Designing a nanobody against a bacterial adenosylhomocysteinase

The target is a bacterial protein annotated as adenosylhomocysteinase, or possibly one domain of it. The site is a patch of strands bordered by loops and helices.

Target sequence: MELNNIKSHFTATGIVFNKKGQFLFHFHPKIACWLPPGGHIEENEEPQDAALREIKEETGLQCECLSYQPELALNLVNKDVVELIKPLAILKEPINDKKEGFHYHIDMIYLCRPLLHSKLTNNSFHWLTLAELKTKETPENVIRLIELTEKLLKQNFIKLS

Starting nanobody sequence: QVQLVESGGGLVQAGGSLRLSCGASGTIFSILGMGWYRQASGKQRELVASINTKGTTNYADSVKGRFTISRDNAKNTVYLQMNSLKPEDTAVYYCKALQVFLHGPSEYWGQGTQVTVSS

The predicted pose of the binder on its target:
């Protein structure tokens, strides 16, 4: 089988939730779907920082990424090696757009919450429950990610502060 | 990858009707947004009708009341029923599927089917 040289782009997504059990979404008018914040990971950028940067740029919120399995931490003594937060999921998404044609996004999904006193400044973003999202044009993989997040919250696998 | 195959185009007299079909394969059909676009000679491709995964429809003003988009998820098919056809409706009609992921759309197009409305 001959392999084609298909490009992959690295992206980061923020699943941002609040204490009311709502998730941060906006409607993309050109594609007519509800999506969470996110975008491409820049050169030399850590994936969790890319998620936080995209959230801030798109929504105005300052957030933190959450660890949900602290028992699996390496707990390294060597301070020169830093263990980054594990994504909730890593998805390989086939993209076919006019600009670049067919390519992949390797999408790193992070659980995030707003920092204390941070405020949403973009009125195109809304806090929605899972039930509300299910009534809207929302991609299936997004619905599954929200369902997984709710399961982790119910089971106290997400470390809250 | 999603594959789309249109059928049902042809030559018809003004005032007549045609039904276009678009069969989709390569993914779960019920998660696709579907649409019909058309391109007349020398013009840009324009939206005719769309139907999302919830069944919500949208129509170009020029076809409202005359065209109906529908989907049959059991047959992996989207239809465009075109009634009261006018010569202005002459174009190549394209089926489009839209699959949206977190950071970009995947758009897939059929090959197009010619509709010619004679006066």
């Amino acid at each position: 089988m001959e392999l084609n040289n298909i490009k992959s782009h690295f992206t980061a997504t923020g699943i941002v939730f609040n204490k009311k059990g709502q998730f941060l979404f906006h409607f993309h008018p050109k594609i007519a779907c509800w999506l969470p914040p996110g975008g491409h990971i820049e050169e030399n950028e850590e994936p969790q920082d890319a998620a936080l940067r995209e959230i801030k740029e798109e929504t105005g919120l300052q957030c933190e990424c959450l660890s949900y399995q602290p028992e699996l931490a390496l707990n390294l003594v060597n301070k020169d090696v830093v263990e980054l937060i594990k994504p909730l999921a890593i998805l390989k998404e086939p993209i076919n757009d006019k600009k670049e044609g067919f390519h992949y996004h390797i999408d790193m999904i992070y659980l995030c919450r707003p920092l204390l006193h941070s405020k949403l400044t973009n009125n195109s973003f809304h806090w929605l429950t899972l039930a509300e999202l299910k009534t809207k044009e929302t991609p299936e993989n997004v619905i599954r990610l929200i369902e997984l997040t709710e399961k982790l919250l119910k089971q106290n696998f997400i470390k809250l502060s | 990858q999603v594959q789309l195959v249109e059928s049902g185009g042809g030559l018809v007299q003004a005032g007549g009707s045609l039904r276009l079909s678009c069969g989709a394969s390569g993914t779960i059909f019920s998660i696709l947004g579907m649409g019909w676009y058309r391109q007349a000679s020398g013009k840009q491709r324009e939206l005719v009708a769309s139907i999302n995964t919830k069944g919500t429809t949208n129509y170009a003003d020029s076809v409202k009341g005359r065209f109906t988009i529908s989907r049959d998820n059991a047959k992996n098919t989207v239809y465009l029923q075109m009634n009261s056809l006018k010569p202005e409706d002459t174009a190549v009609y394209y089926c489009k599927a839209l699959q949206v992921f977190l950071h970009g759309p995947s758009e897939y197009w059929g090959q197009g089917t010619q509709v010619t409305v004679s006066s």

Every structure and binding effect here is computed rather than measured. Numbering is sequential along each chain, with no antibody scheme. The starting binder meets the site mainly through its CDR2 and CDR3 loops. Each step mutates the incumbent, the best design so far, and mutations carry forward only if the variant beats it.

Step 1. Problem: In CDR3, binder Phe101 rests against target Glu93, Pro94 and Ile95. Would the p.Phe101Arg variant outcompete the incumbent for the target? Solution: No, it is predicted to lose heavily, and no reliable bound arrangement emerges. Arginine could in principle pair with the glutamate, but this stretch of strand probably prefers a broad, nonpolar ring.

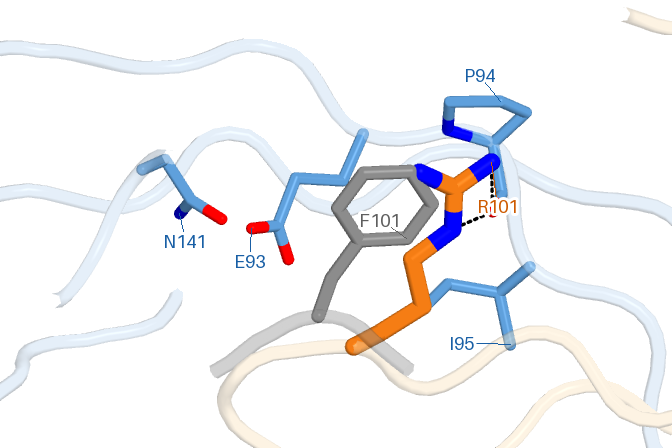
The p.Phe101Arg mutation, with the old side chain gray, the new one orange, and target Glu93, Pro94, Ile95 and Asn141 blue. Only one of the repeated predictions is pictured each time, with dashes for its possible hydrogen bonds; the description keeps to bonds found in a majority of the models.

Step 2. Problem: Binder Asn52, in CDR2, touches target Glu137, while binder Ser106, in CDR3, hydrogen-bonds to the backbone of target Pro94, Ile95 and Asn96. How would p.Asn52Ile + p.Ser106Met change the interaction? Solution: It is expected to weaken greatly, leaving the binder's position uncertain. Losing the serine hydroxyl is a plausible cause, although either nonpolar replacement could be responsible.

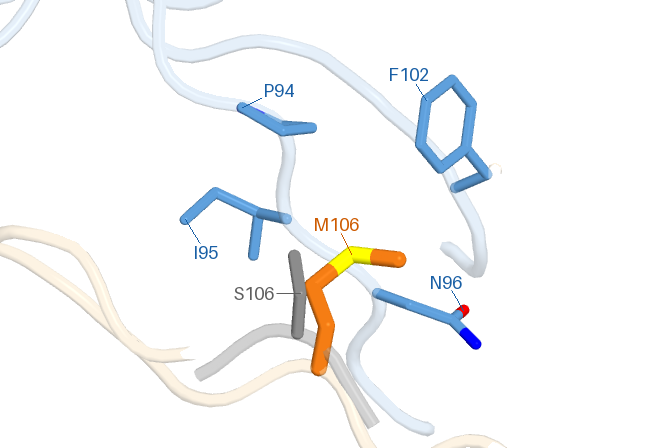
The p.Ser106Met mutation beside target Pro94, Ile95 and Asn96.

Step 3. Problem: In CDR3, Leu102 contacts target Thr13, Pro36, Asp107 and Val142, and its neighbor His103 hydrogen-bonds to target Ala12, Thr13, Gly39 and Asp107. Is the p.Leu102Arg + p.His103Thr variant a poorer binder than the incumbent? Solution: Yes, far poorer by prediction, with no dependable complex. Arginine may be too long for the first position, or threonine too short for the second.

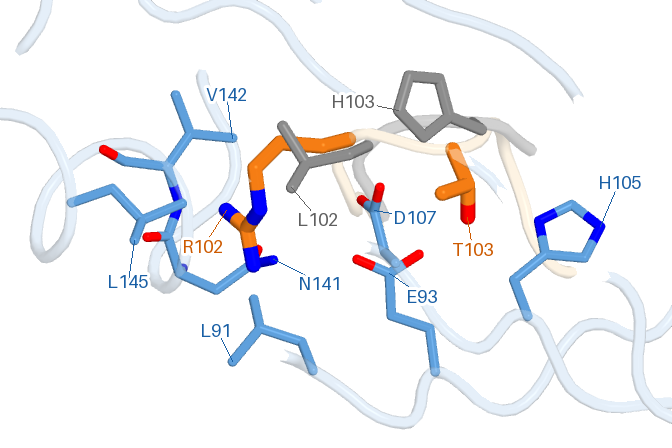
The p.Leu102Arg + p.His103Thr variant, overlaid on the earlier pose, near target Glu93, Asp107 and Val142.

Step 4. Problem: Binder Thr53, in CDR2, hydrogen-bonds to target Glu137 through both backbone and side chain, and binder Ser106 bonds to the target backbone around Ile95. Would p.Thr53Tyr + p.Ser106Arg outcompete the incumbent? Solution: No, it is computed to fall far behind and cannot be placed with confidence. Both mutations put bulk where a small hydroxyl residue sits close to its partner, so crowding is plausible.

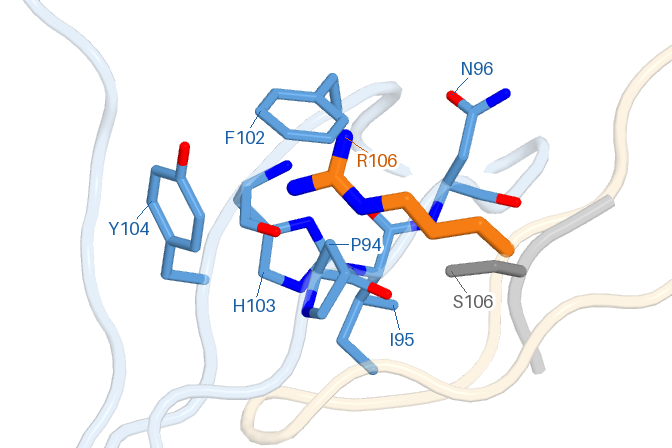
The p.Ser106Arg mutation, overlaid on the earlier pose, near target Pro94, Ile95 and Asn96.

Step 5. Problem: The ring of binder Phe101 lies along target Glu93, Pro94 and Ile95. How would p.Phe101Ser change the interaction? Solution: It would sharply weaken the modelled binding. No convincing complex remains to inspect, but a small polar serine presumably cannot cover the surface that the ring does.

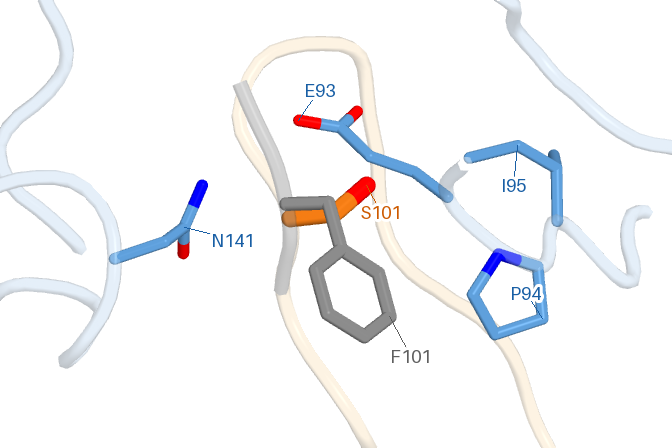
The p.Phe101Ser mutation beside target Glu93, Pro94 and Ile95.

Step 6. Problem: Binder Phe101 covers that same strand, while binder Glu107, further along CDR3, bonds through its backbone to target Asn96. Is p.Phe101Ser + p.Glu107Asp a poorer binder than the incumbent? Solution: Yes, it is predicted to be much poorer, with no settled placement. The serine alone already does comparable damage, so all we learn about aspartate is that it offers no rescue.

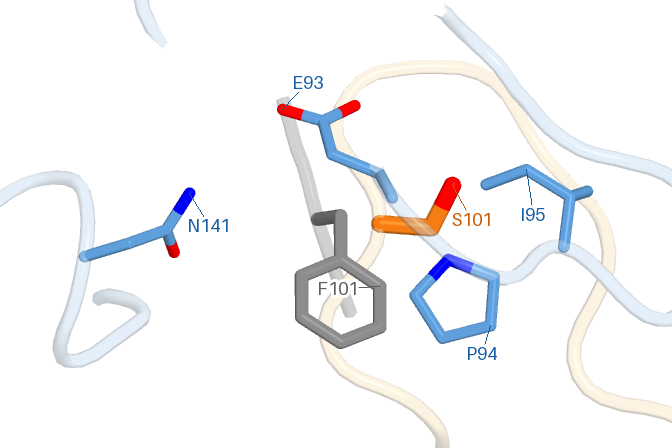
The p.Phe101Ser mutation, overlaid on the earlier pose, with target Glu93, Pro94 and Ile95.

Step 7. Problem: Binder His103 sits against target Thr11, Thr13 and Gly38, hydrogen-bonding to the target's Thr13 and Asp107 side chains and its backbone at Ala12 and Gly39. Would p.His103Tyr outcompete the incumbent? Solution: Yes, it is predicted to, and it becomes the incumbent. Tyrosine gives up those bonds, lies against target Gly38, Gly39, His40 and His105, and bonds to the last through its own backbone. Binder Phe101 also gains contact with target Asn141. The new packing seems to outweigh the lost hydrogen bonds.

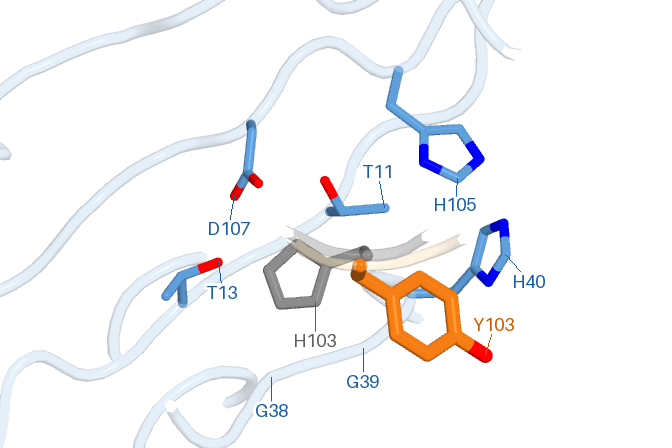
The p.His103Tyr mutation among target Gly38, Gly39, His40 and His105.

Step 8. Problem: Binder Phe101 now touches target Glu93, Pro94 and Asn141, and its backbone hydrogen-bonds to that asparagine. How would p.Phe101Pro change the interaction? Solution: It is expected to weaken severely, and no trustworthy pose results. Proline removes the aromatic ring and the backbone NH while restricting the loop's shape, any of which could matter.

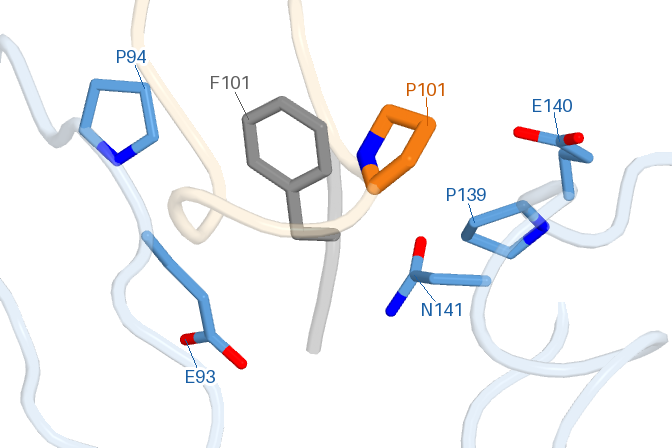
The p.Phe101Pro mutation, overlaid on the earlier pose, near target Glu93, Pro94 and Asn141.

Step 9. Problem: At the end of CDR3, Tyr108 leans on target Asn96. Is p.Tyr108Asn a poorer binder than the incumbent? Solution: Yes, it is computed to be far poorer, with its placement unresolved. So modest a contact hardly explains the loss; perhaps the ring also supports the binder's own loop.

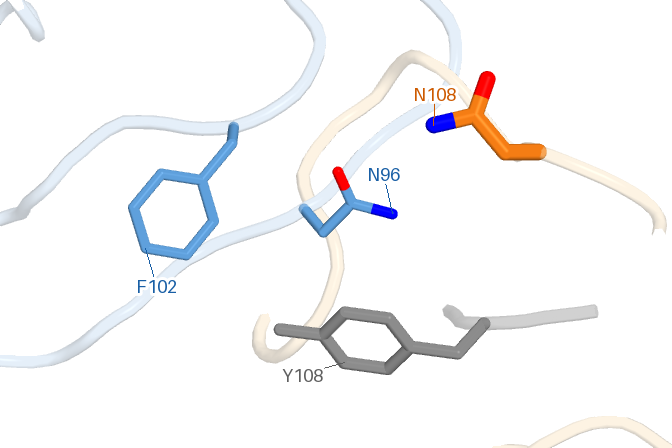
The p.Tyr108Asn mutation, overlaid on the earlier pose, near target Asn96 and Phe102.

Step 10. Problem: Binder Thr53 bonds to target Glu137, and binder Leu102 now contacts target Pro36, Glu93, Asp107 and Val142. Would p.Thr53Ile + p.Leu102Ala outcompete the incumbent? Solution: No, it is predicted to lose by a wide margin, without a credible bound structure. Isoleucine has no hydroxyl for the glutamate, and alanine offers little packing and no polar group, so either may be at fault.

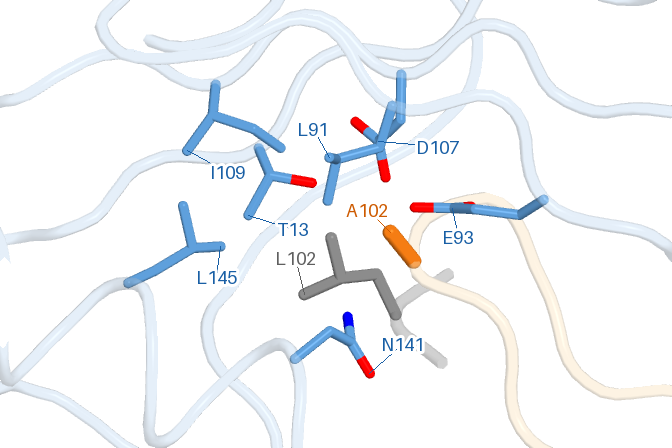
The p.Leu102Ala mutation, overlaid on the earlier pose, near target Thr13, Glu93 and Asp107.

Step 11. Problem: In CDR3, Pro105 touches Ile31 in a target loop. How would p.Pro105Tyr change the interaction? Solution: It would strengthen the modelled binding, and the mutation joins the incumbent. Tyrosine keeps the Ile31 contact, reaches target Asp97 and forms a backbone-to-backbone hydrogen bond with target Asn96. Nearby, binder Phe101 trades target Asn141 for Ile95, and binder Leu102 gains target Thr13 and Leu145. A ring spanning two target loops, on a backbone freed from proline, probably explains the gain.

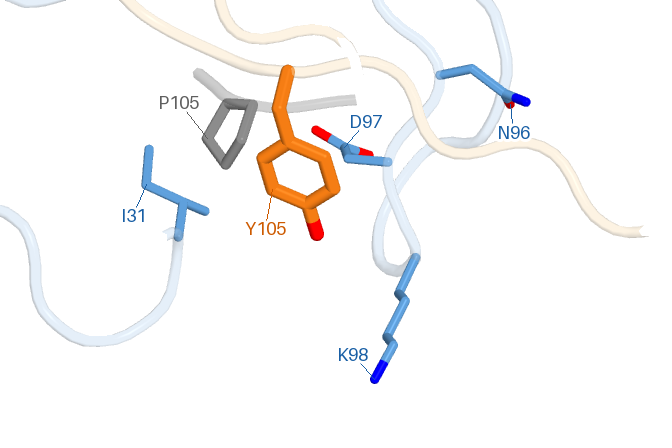
The p.Pro105Tyr mutation among target Ile31, Asn96 and Asp97.

Step 12. Problem: The CDR3 residues Leu98 and Tyr105 both contact target Ile31, and the tyrosine also meets target Asn96 and Asp97. Is p.Leu98Arg + p.Tyr105Phe a poorer binder than the incumbent? Solution: Yes, it is expected to be much poorer, and its pose is unreliable. Since phenylalanine keeps the ring, the charge beside a nonpolar isoleucine is the likelier culprit, although neither mutation is tested alone.

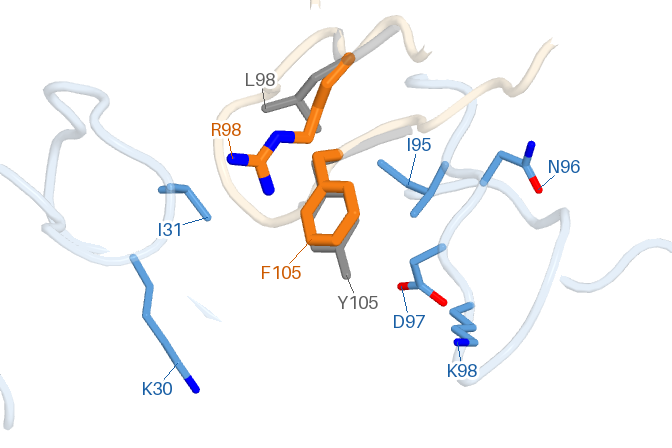
The p.Leu98Arg + p.Tyr105Phe mutations near target Lys30, Ile31 and Asp97.

Step 13. Problem: Binder Leu98 has target Ile31 as its only partner. Would p.Leu98Ala outcompete the incumbent? Solution: No, it is predicted to lose. Alanine makes no lasting target contact, and binder Tyr103 slips away from target Thr11, though binder Leu102 picks up target Pro36 and Ile109. Reaching the target's Ile31 apparently takes a longer nonpolar side chain.

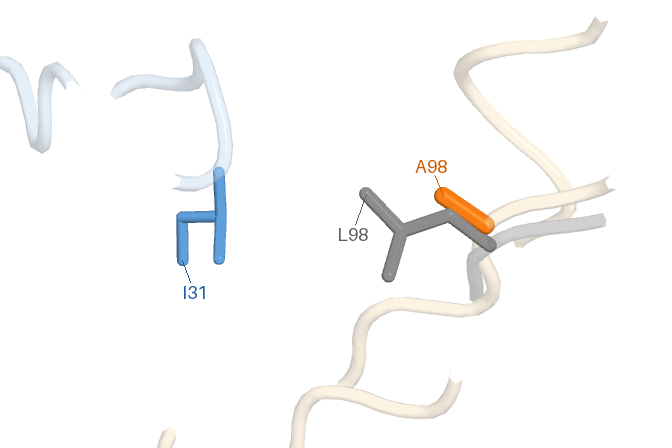
The p.Leu98Ala mutation beside target Ile31.

Step 14. Problem: Binder Tyr103 lies against target Thr11, Gly38, Gly39, His40 and His105, while binder Gly104 only grazes target Ile95 and His105. How would p.Tyr103Pro + p.Gly104Tyr change the interaction? Solution: It is computed to weaken drastically, with no clear docking position. Removing a large contacting side chain could be enough, and adding proline while losing glycine may also distort the loop.

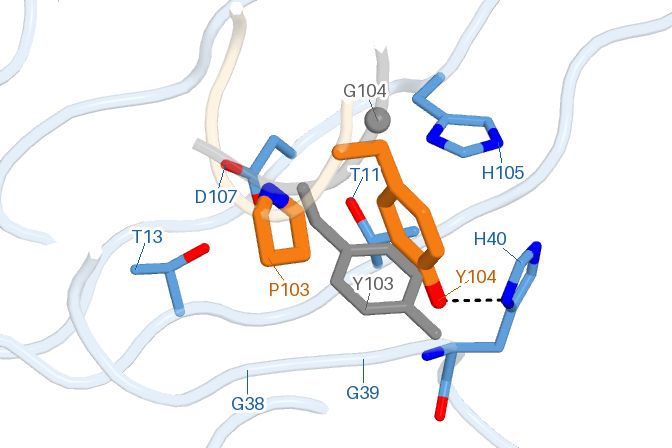
The p.Tyr103Pro + p.Gly104Tyr mutations near target Gly38, His40 and His105.

Step 15. Problem: Binder Tyr105 spans target Ile31 and Asp97, with a backbone bond to target Asn96. Is p.Tyr105Lys a poorer binder than the incumbent? Solution: Yes, the prediction makes it poorer. The backbone bond survives, but both packing contacts vanish, and lysine forms no salt bridge with the aspartate. Ring packing appears to matter more here than opposite charge.

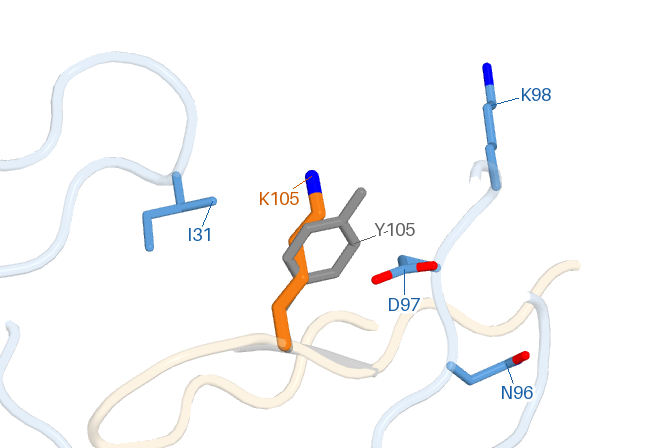
The p.Tyr105Lys mutation among target Ile31, Asn96 and Asp97.

Step 16. Problem: Binder Leu102 contacts target Thr13, Val142 and Leu145, and binder Tyr103 covers target Thr11, His105 and the loop from Gly38 to His40. Would p.Leu102Thr + p.Tyr103Arg outcompete the incumbent? Solution: Yes, it is predicted to win, and both mutations carry forward. Threonine nestles against target Thr13, Pro36 and Val142 and hydrogen-bonds to target Glu93 and Asn141. Arginine lies against target Thr11 and Asp107 and bonds to target Thr13 and the backbone of Pro36 and Gly38, while its own backbone bonds to target Glu93 and His105. This polar network probably drives the gain, but the credit cannot be divided between the mutations.

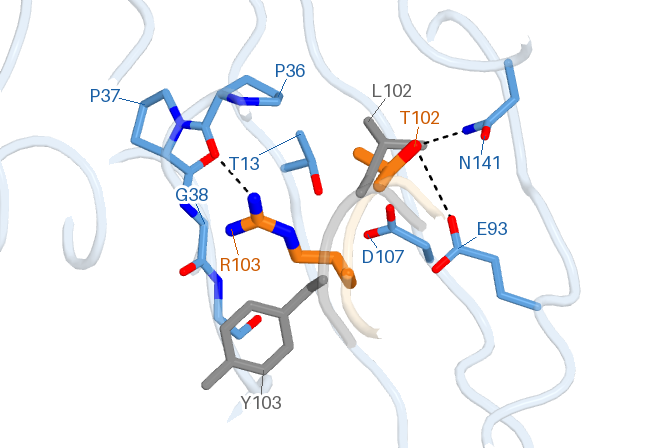
The p.Leu102Thr + p.Tyr103Arg mutations among target Thr13, Pro36, Gly38, Glu93 and Asn141.

Step 17. Problem: Binder Thr53 hydrogen-bonds to target Glu137, and binder Ser106 to the backbone of target Pro94 and Asn96. How would p.Thr53Val + p.Ser106Thr change the interaction? Solution: It is expected to weaken greatly. Valine merely brushes the glutamate, while the new threonine keeps the bond to target Pro94 but loses that to Asn96. Valine resembles threonine in shape, which suggests that the missing hydroxyl matters, though the extra methyl at binder position 106 may also hurt.

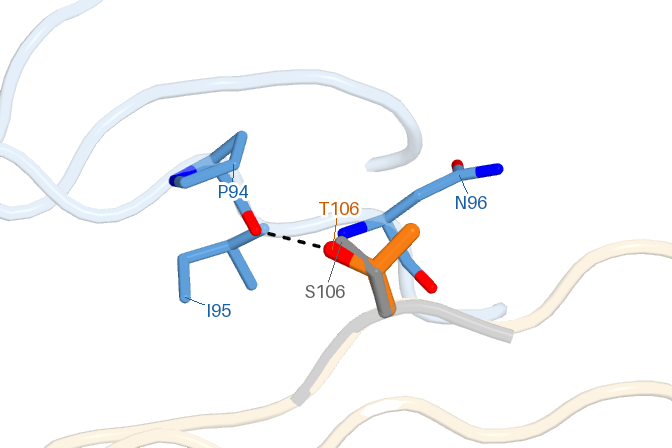
The p.Ser106Thr mutation beside target Pro94, Ile95 and Asn96.

Step 18. Problem: Binder Gly104 makes only glancing contact with target Glu93 and Ile95. Is p.Gly104Asn a poorer binder than the incumbent? Solution: Yes, it is modelled as poorer. Asparagine contacts target Ile95 and hydrogen-bonds to target His105, but binder Thr102 loses its backbone bond to target Glu93, and binder Arg103 loses its contact with target Thr11 and its bond to Thr13. The added side chain seems to unsettle more valuable neighbors.

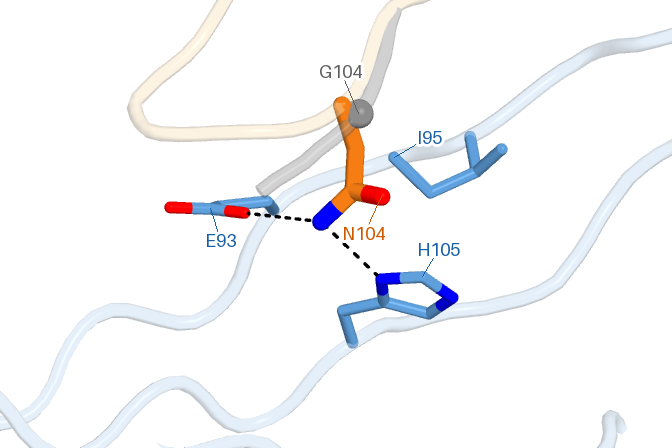
The p.Gly104Asn mutation near target Glu93, Ile95 and His105.

The best design is therefore that of step 16, which differs from the start by p.Leu102Thr + p.His103Arg + p.Pro105Tyr. It is predicted to bind far better than the starting nanobody, with moderate confidence in the modelled interface.

Final sequence: QVQLVESGGGLVQAGGSLRLSCGASGTIFSILGMGWYRQASGKQRELVASINTKGTTNYADSVKGRFTISRDNAKNTVYLQMNSLKPEDTAVYYCKALQVFTRGYSEYWGQGTQVTVSS

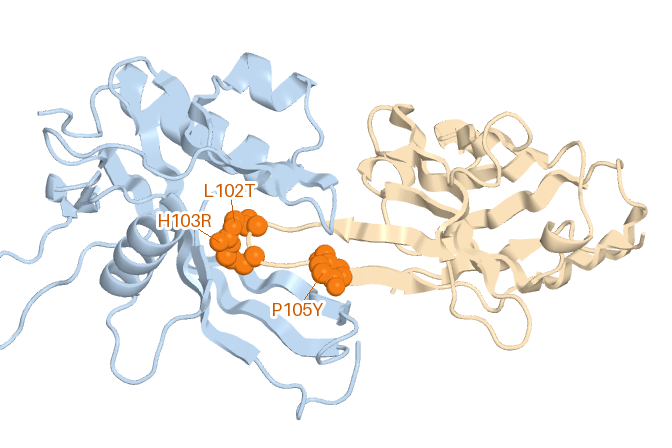
The whole final complex, with the target pale blue, the binder pale orange, and side chains that differ from the start as orange spheres.

What, then, does this target want? The predictions favor a CDR3 that combines nonpolar packing with well-placed hydrogen bonds. Binder Leu98, Val100 and Tyr105 gather around target Ile31, and the aromatic ring of binder Phe101 covers target Glu93 and Pro94. A small hydroxyl residue at binder position 102, paired with a long hydrogen-bond donor at 103, suits the polar groups around target Thr13, Gly38 and Glu93. Binder Ser106 and the backbone on either side hold target Asn96, while Thr53 in CDR2 holds target Glu137.

The predictions also favor keeping glycine at binder position 104 and tyrosine at 108. They disfavor removing the rings at binder positions 101 and 105, shortening Leu98 and, on the evidence of paired mutations only, putting bulkier or nonpolar residues at 53 and 106.